Side-chain swaps in a minibinder against septicolysin

The site on septicolysin poses a problem of mixed chemistry. Its largely helical surface sets a tryptophan and several leucines among glutamines and charged residues, so a binder has to cover nonpolar groups while leaving polar ones with a partner or with access to water. All effects on binding described here, like the structures behind them, are inferred by computation and have not been measured.

Target sequence: MKLAEALLLRRDLNNRLFQLRNEISSSVLVQEGDTLDRSITELFKEYDEINQQYSELVVAINRKNATASLADSALLLMEALEQREQLRRKHALLTQALDETKAAPRMGRNEIRLVRTIDTKTLTEQLNATAKQLRELDGKIQQTNWLVDL

Starting binder sequence: HHHHHGHMTKDDMLDYVAEEGEDISKELAKAYKRIKKGEASGGAADEAKADALVEKLYKLSKVAKAIMDDDEDDDAEVDSEAFVKSLESFLQ

Computed backbone of the complex, before any changes:
């Protein structure tokens, strides 16, 4: 199994656990005389089986992220993943900052003038540079996820 | 090659997708090596090729997700030629 597929399977197993939790929660009390399509014992058994599979997969993915390197780099996958999150946070900050400079009225409360403390061209340039870095890093992470076996 | 002439299970389809992902990623490594060497006349073309290969990896992830999300029996089989053709068309 490729690491890319393992990441998708982890999401699928987590979704199945959420669905089973909801089904169990709706099945612990029934009206007198009603029956369940699946026994509560069968539901708990399936939950335990999926939860064990999920936990094993989470551990295996975490170990691989801590030991495998980004393709053609000394950077560990876990380090590359955190750098991608750092870039995502910066991109979100720059987007919000740029939106505030565009949405702000020319006058503030009590008709006191609002002034910009940073040029919008500077924000746009930093946003574009960050977006490019994020796209390039994400491409290399994608490449690595399809090269690495879990 | 995990080749099943005629029919494929979910696991067979995911194995085929994994081989495609590895092949695309190896092709991408060749494009990145040419970009790193800084060949002036080929630089923009190699960057465009790298971008197209990364897009194929995103498409391949969507195919893998669709195979995993299918509510059919895990032992259910599909026609191998139809799957391969559909995958090739989607990745174009």
């Amino acid at each position: 199994m490729k690491l890319a597929e393992a990441l998708l399977l982890r999401r699928d197993l987590n979704n199945r656990l959420f669905q089973l939790r909801n089904e169990i929660s709706s099945s612990v009390l029934v009206q007198e005389g009603d029956t369940l399509d699946r026994s509560i014992t069968e539901l708990f058994k399936e939950y335990d089986e999926i939860n064990q599979q999920y936990s094993e997969l989470v551990v295996a993915i975490n170990r691989k992220n801590a030991t495998a390197s980004l393709a053609d780099s000394a950077l560990l996958l876990m380090e590359a993943l955190e750098q991608r999150e750092q870039l995502r946070r910066k991109h979100a900050l720059l987007t919000q900052a740029l939106d505030e400079t565009k949405a702000a009225p020319r006058m503030g409360r009590n008709e006191i003038r609002l002034v910009r403390t940073i040029d919008t061209k500077t924000l746009t340039e930093q946003l574009n540079a960050t977006a490019k870095q994020l796209r390039e890093l994400d491409g290399k992470i994608q490449q690595t996820n399809w090269l690495v076996d879990l | 090659h995990h080749h099943h002439h005629g029919h494929m299970t979910k696991d067979d389809m995911l194995d085929y997708v994994a081989e495609e992902g590895e092949d695309i990623s190896k092709e991408l490594a060749k494009a990145y090596k040419r970009i790193k060497k800084g060949e002036a006349s080929g630089g923009a073309a190699d960057e465009a090729k790298a971008d197209a290969l990364v897009e194929k990896l995103y498409k391949l992830s969507k195919v893998a997700k669709a195979i995993m999300d299918d509510d059919e029996d895990d032992d259910a089989e599909v026609d191998s030629e139809a799957f391969v053709k559909s995958l090739e068309s989607f990745l174009q």

The 92-residue binder meets the site with two helices. From helix 1, Val17 lies against target Trp146, Glu22 forms a salt bridge with Lys2, and Ser25, Leu28 and Tyr32 gather around Gln143. From helix 2, Leu57 and Leu60 also meet target Trp146, Val54 covers Gly139, Tyr58 hydrogen-bonds to Asp138, Asp51 pairs with Arg135, and Met68 rests on Glu5, Leu8 and Leu9. Each candidate is made from and compared with the current lead, initially this design.

The first candidate combines A18Y and K65D, and predicted binding is reduced. On helix 1, Tyr18 presses against target Glu5, Leu8 and Trp146, where alanine made only glancing contact. On helix 2, Asp65 forms a salt bridge with target Arg11, which lysine only brushed. However, binder Val17 leaves Trp146, Ser25 loses its backbone hydrogen bond to Gln143, and Met68 shifts from Glu5 to Asp12. The new contacts may cost more in displaced ones than they return.

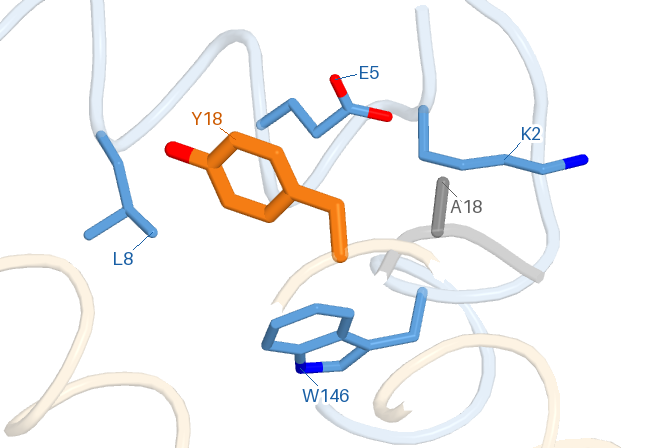
A18Y beside target Lys2, Glu5, Leu8 and Trp146, with the old side chain gray, the new one orange and target residues blue. Dashes in these pictures mark polar contacts in a single prediction; the description keeps to bonds found in a majority of the models.

Pairing A18I with M68Y gives a large predicted loss. Binder Ala18 had skimmed target Lys2, Glu5 and Trp146, and Met68 had covered Glu5, Leu8 and Leu9, but the variant cannot be placed reliably. Both replacements are bulkier, so crowding is possible, though neither swap can be singled out.

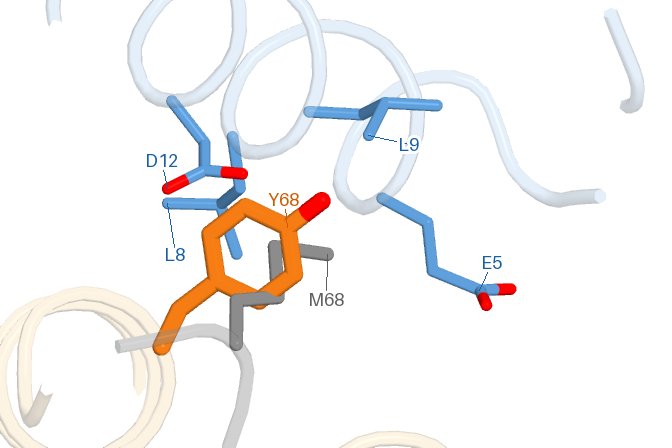
M68Y with target Glu5, Leu8, Leu9 and Asp12.

L28K together with D69P is expected to reduce affinity sharply. Binder Leu28 had rested on target Gln143, while Asp69 sat near the similarly charged Asp12. No dependable complex emerges. Any relief of that repulsion may be outweighed by putting a charge at a packing position, or by proline disturbing helix 2.

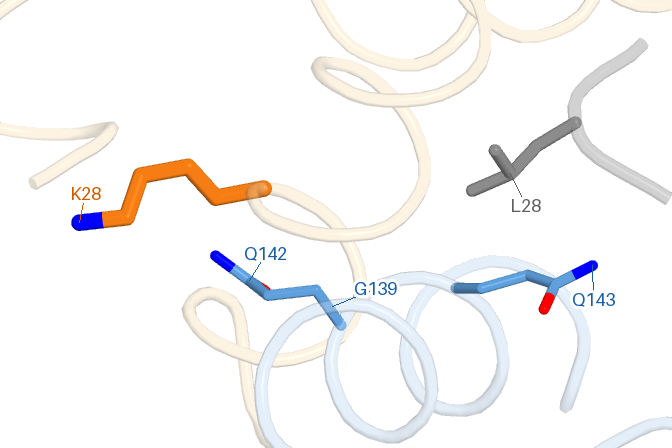
L28K laid onto the earlier design's pose, near target Gly139, Gln142 and Gln143.

With L14F alone, predicted affinity decreases steeply. Leu14, on binder helix 1, only grazes target Glu5, and the phenylalanine variant has no well-defined binding arrangement. So faint a contact does not explain the result.

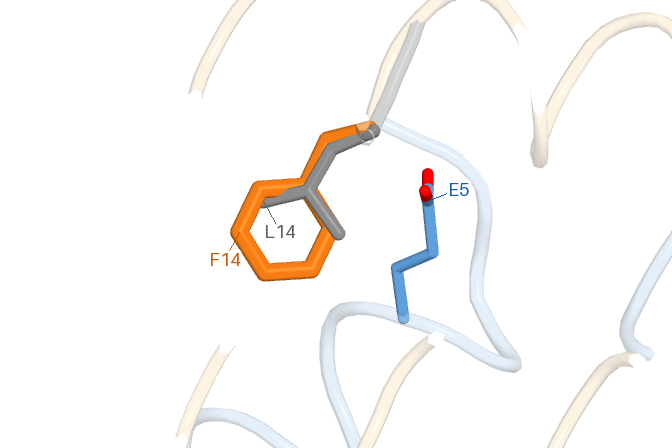
L14F overlaid on the earlier design's pose, beside target Glu5.

The V17F candidate is much less likely to bind, by the model. Binder Val17 had fitted against target Trp146, and with phenylalanine the binder's placement becomes uncertain. Aromatic rings can stack well on tryptophan, but this spot may have room only for something more compact.

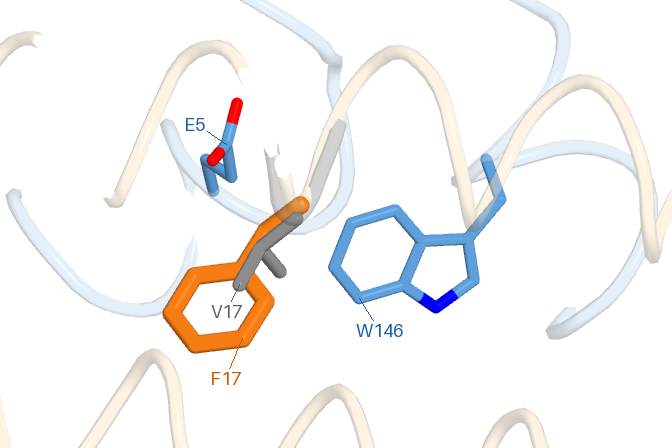
V17F laid onto the earlier design's pose, with target Glu5 and Trp146.

V54T and M68Q, both on helix 2, bring a large predicted loss. Binder Val54 had covered target Gly139, and Met68 the patch around Leu8 and Leu9. The variant yields no trustworthy geometry. Both swaps keep roughly the same size while adding polar groups, which may be costly to bury against these nonpolar surfaces.

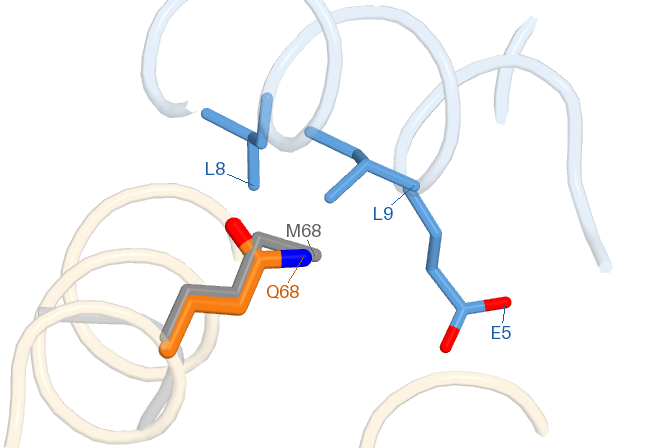
M68Q with target Glu5, Leu8 and Leu9.

For S25M with D51E, predicted binding is greatly reduced. Binder Ser25 had nestled against target Gln143 and Leu147, hydrogen-bonding with the former, and Asp51 had paired with Arg135. The new contacts cannot be assigned. Methionine may be too long for so close an approach, although glutamate, which keeps the charge but extends its reach, could also contribute.

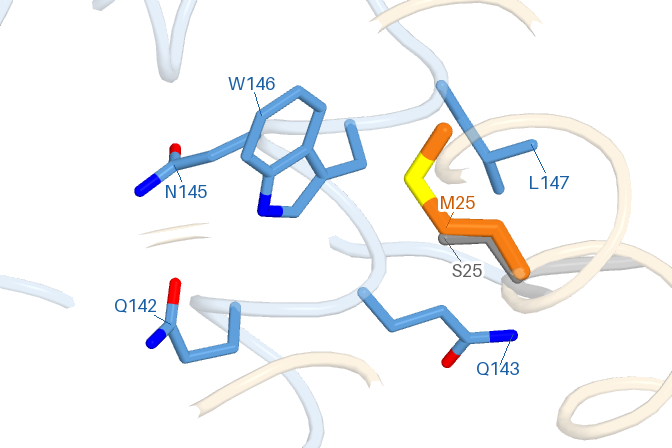
S25M overlaid on the earlier design's pose, among target Gln142, Gln143, Asn145, Trp146 and Leu147.

Combining V54S and Y58Q lowers predicted affinity by a wide margin. Binder Val54 had sat over target Gly139, while Tyr58 lay against Gln142 and hydrogen-bonded to Asp138. The model settles on no clear complex, plausibly because both swaps strip nonpolar surface from neighboring turns of helix 2.

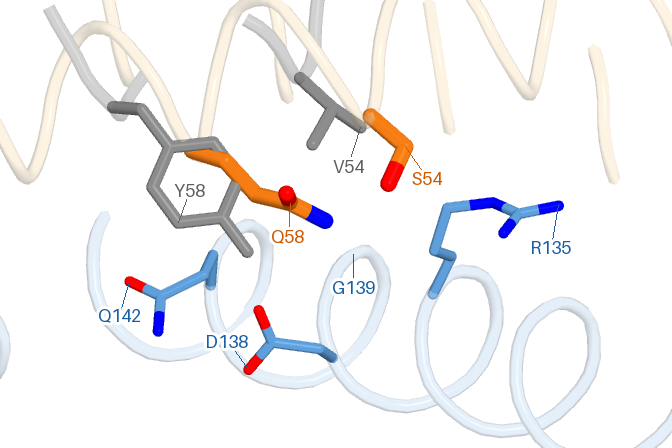
Y58Q and V54S with target Arg135, Asp138, Gly139 and Gln142.

S25A alone produces a large predicted gain. Binder Ala25 gives up serine's hydrogen bond to the backbone of target Gln143, but keeps the bond from its own backbone to that residue and still fits against Gln143 and Leu147. Binder Tyr32 also reaches target Gly139. A likely reading is that the hydroxyl did not repay the cost of its burial, and alanine favors a helix more than serine does. This candidate becomes the current lead.

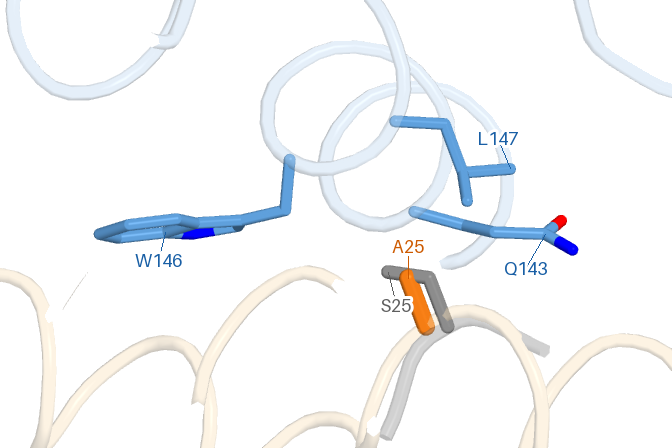
S25A with target Gln143, Trp146 and Leu147.

At the same position, A25T is expected to reduce affinity greatly. The close fit of binder Ala25 against target Gln143 and Leu147 gives way to an uncertain placement. Threonine restores a hydroxyl and branches next to the backbone, which suggests that this spot tolerates little added bulk or polarity.

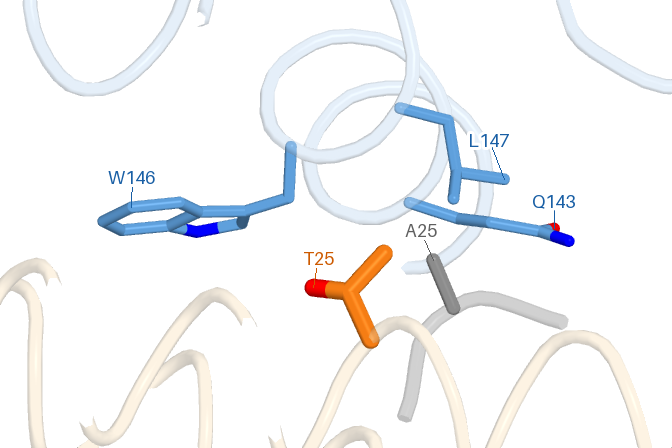
A25T with target Gln143, Trp146 and Leu147.

Y32T plus L57N makes binding far less likely, by the model. Binder Tyr32 had spanned target Gly139, Lys140 and Gln143, and Leu57 had lain against Gln142 and Trp146. No reliable arrangement is found. Threonine lacks the ring's reach and asparagine is a polar substitute for leucine, so either could undermine the packing.

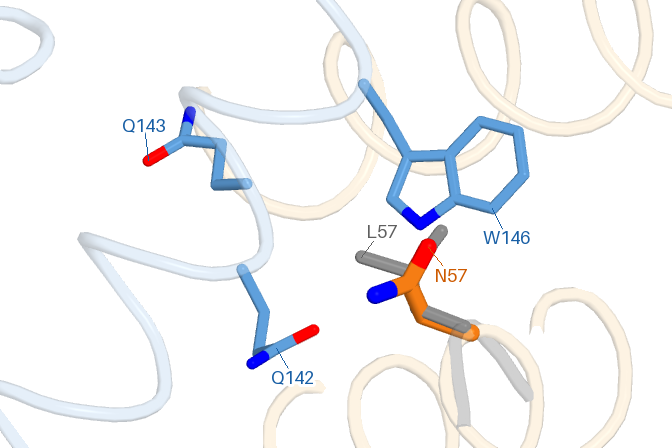
L57N laid onto the earlier design's pose, near target Gln142, Gln143 and Trp146.

The adjacent helix 1 swaps V17K and A18L cause a large predicted loss. Binder Val17 had engaged target Trp146, with Ala18 lightly touching Lys2, Glu5 and Trp146, and the variant's position is unresolved. A charge beside the tryptophan, extra bulk at position 18, or both may be responsible.

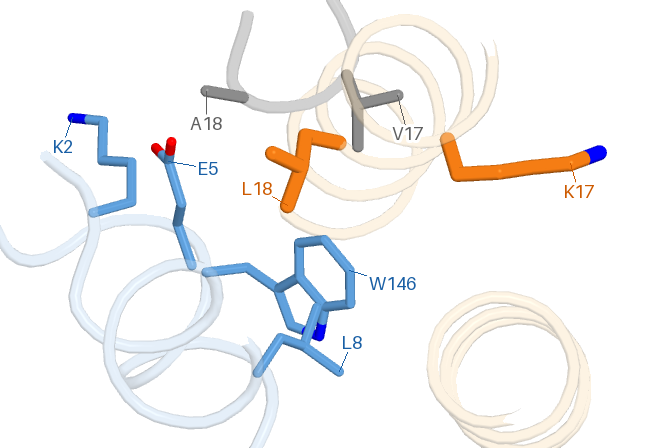
A18L and V17K with target Lys2, Glu5, Leu8 and Trp146.

When G21A accompanies Y32L, predicted affinity decreases markedly. On binder helix 1, Gly21 had just brushed target Trp146, while Tyr32 covered Gly139, Lys140 and Gln143. The variant cannot be positioned with confidence. Even a methyl group might crowd the tryptophan, and leucine may not replace tyrosine's broad face, but the two effects are not separated.

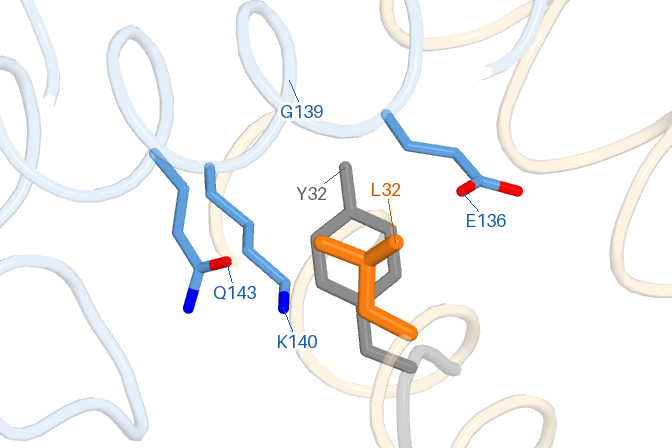
Y32L with target Glu136, Gly139, Lys140 and Gln143.

With K62A and M68Y on helix 2, predicted binding is improved. Binder position 62 has no persistent target contact as either residue. Tyr68 keeps methionine's contact with target Leu8 and Leu9 and exchanges Glu5 for Asp12. Binder Asp69 gains a salt bridge to target Arg11, and Lys65 now lies against that arginine despite their shared charge. The ring may reseat this end of the helix, or alanine may stabilize it. M68Y fared badly earlier, alongside A18I and with Ser25 still present, so it cannot take the credit alone. Both swaps join S25A in the current lead.

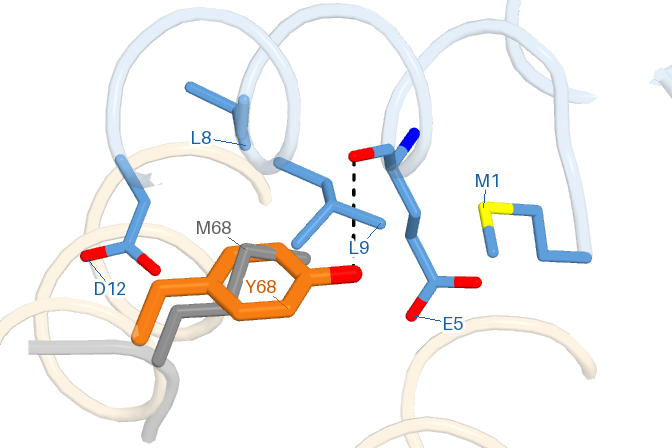
M68Y with target Met1, Glu5, Leu8, Leu9 and Asp12.

V54T with S61D is expected to reduce affinity substantially. Binder Thr54 only skims target Gly139, which valine had covered, and Asp61 keeps serine's faint contact with Leu8 but not with Trp146. Binder Val17 and Leu60 both lose their packing against Trp146, and Asp15 nears the similarly charged target Glu5. In exchange, binder Ala18 meets Glu5, Tyr58 settles against Asp138, and Asp69 moves clear of Asp12. The added polarity seems to shift the binder away from its nonpolar contacts.

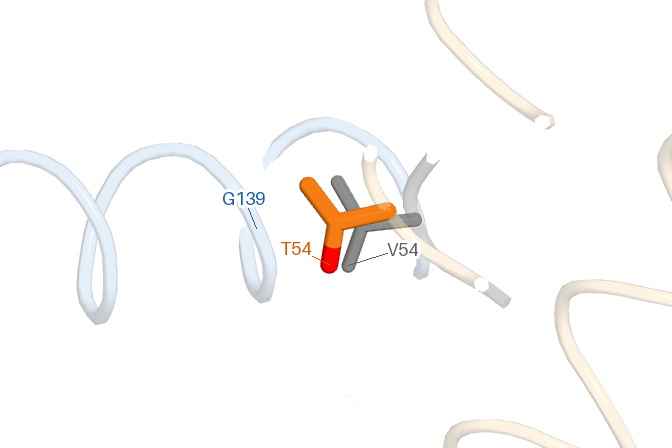
V54T beside target Gly139.

A25S and L57V together give a large predicted loss. Binder Ala25 had fitted against target Gln143 and Leu147, and Leu57 against Gln142 and Trp146, but no convincing complex remains. Returning to serine undoes an earlier predicted gain, and the shorter valine may fall short of the tryptophan.

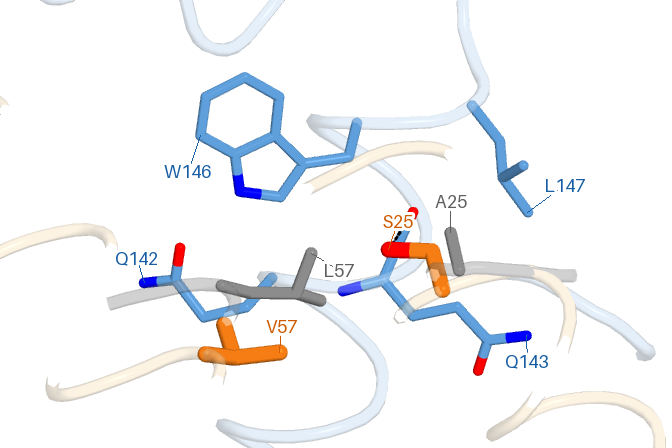
A25S and L57V with target Gln142, Gln143, Trp146 and Leu147.

After K65Q, predicted binding is essentially unchanged. Binder Gln65 hydrogen-bonds to target Arg11, replacing lysine's packing and charge repulsion, but binder Asp69 loses its salt bridge to the same arginine. These effects may roughly cancel, and the current lead keeps Lys65.

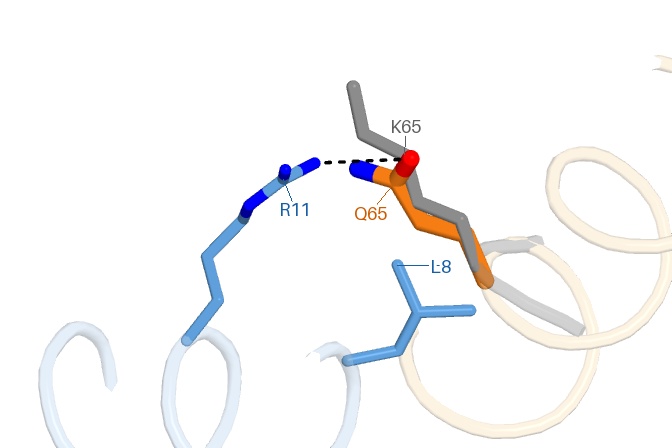
K65Q with target Leu8 and Arg11.

The best design overall carries S25A, K62A and M68Y. It shows a large predicted gain over the start, and its interface is modelled with confidence.

Final binder sequence: HHHHHGHMTKDDMLDYVAEEGEDIAKELAKAYKRIKKGEASGGAADEAKADALVEKLYKLSAVAKAIYDDDEDDDAEVDSEAFVKSLESFLQ

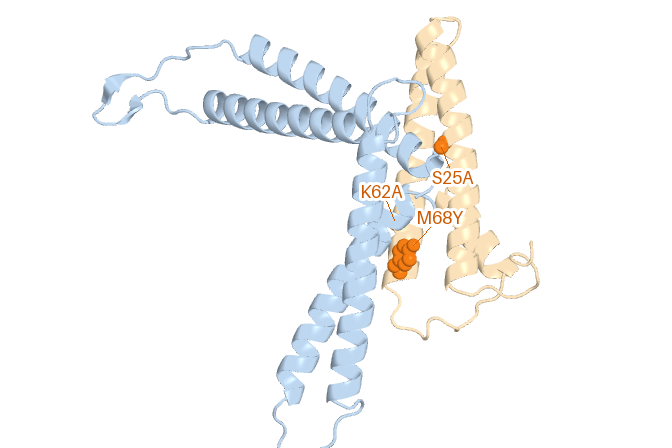
The whole final complex, with the target pale blue, the binder pale orange and side chains that differ from the start as orange spheres.

Against this target, the predictions favor a close-fitting, largely nonpolar face with polar partners around it. Binder Val17, Leu57 and Leu60 supply aliphatic packing around target Trp146, Val54 covers Gly139, and Leu28 meets Gln143. The clearest preference is for a small nonpolar residue at binder position 25, against target Gln143 and Leu147, where alanine outperforms both serine and threonine. Binder tyrosines cover the mixed surfaces: Tyr32 on Lys140 and Gln143, Tyr58 on Asp138 and Gln142, and Tyr68, favored in combination with Ala62, on Leu8, Leu9 and Asp12. The binder's acidic Glu22 and Asp69 pair with target Lys2 and Arg11, while position 65 accepts lysine or glutamine about equally.

The predictions disfavor phenylalanine at binder positions 14 and 17 and threonine at 25. Less directly, since these swaps come only in pairs, they argue against enlarging Ala18 or Gly21, shrinking Tyr32, Leu57 or Tyr58, placing proline at 69, and adding polarity or charge at 17, 28, 54, 57 or 61.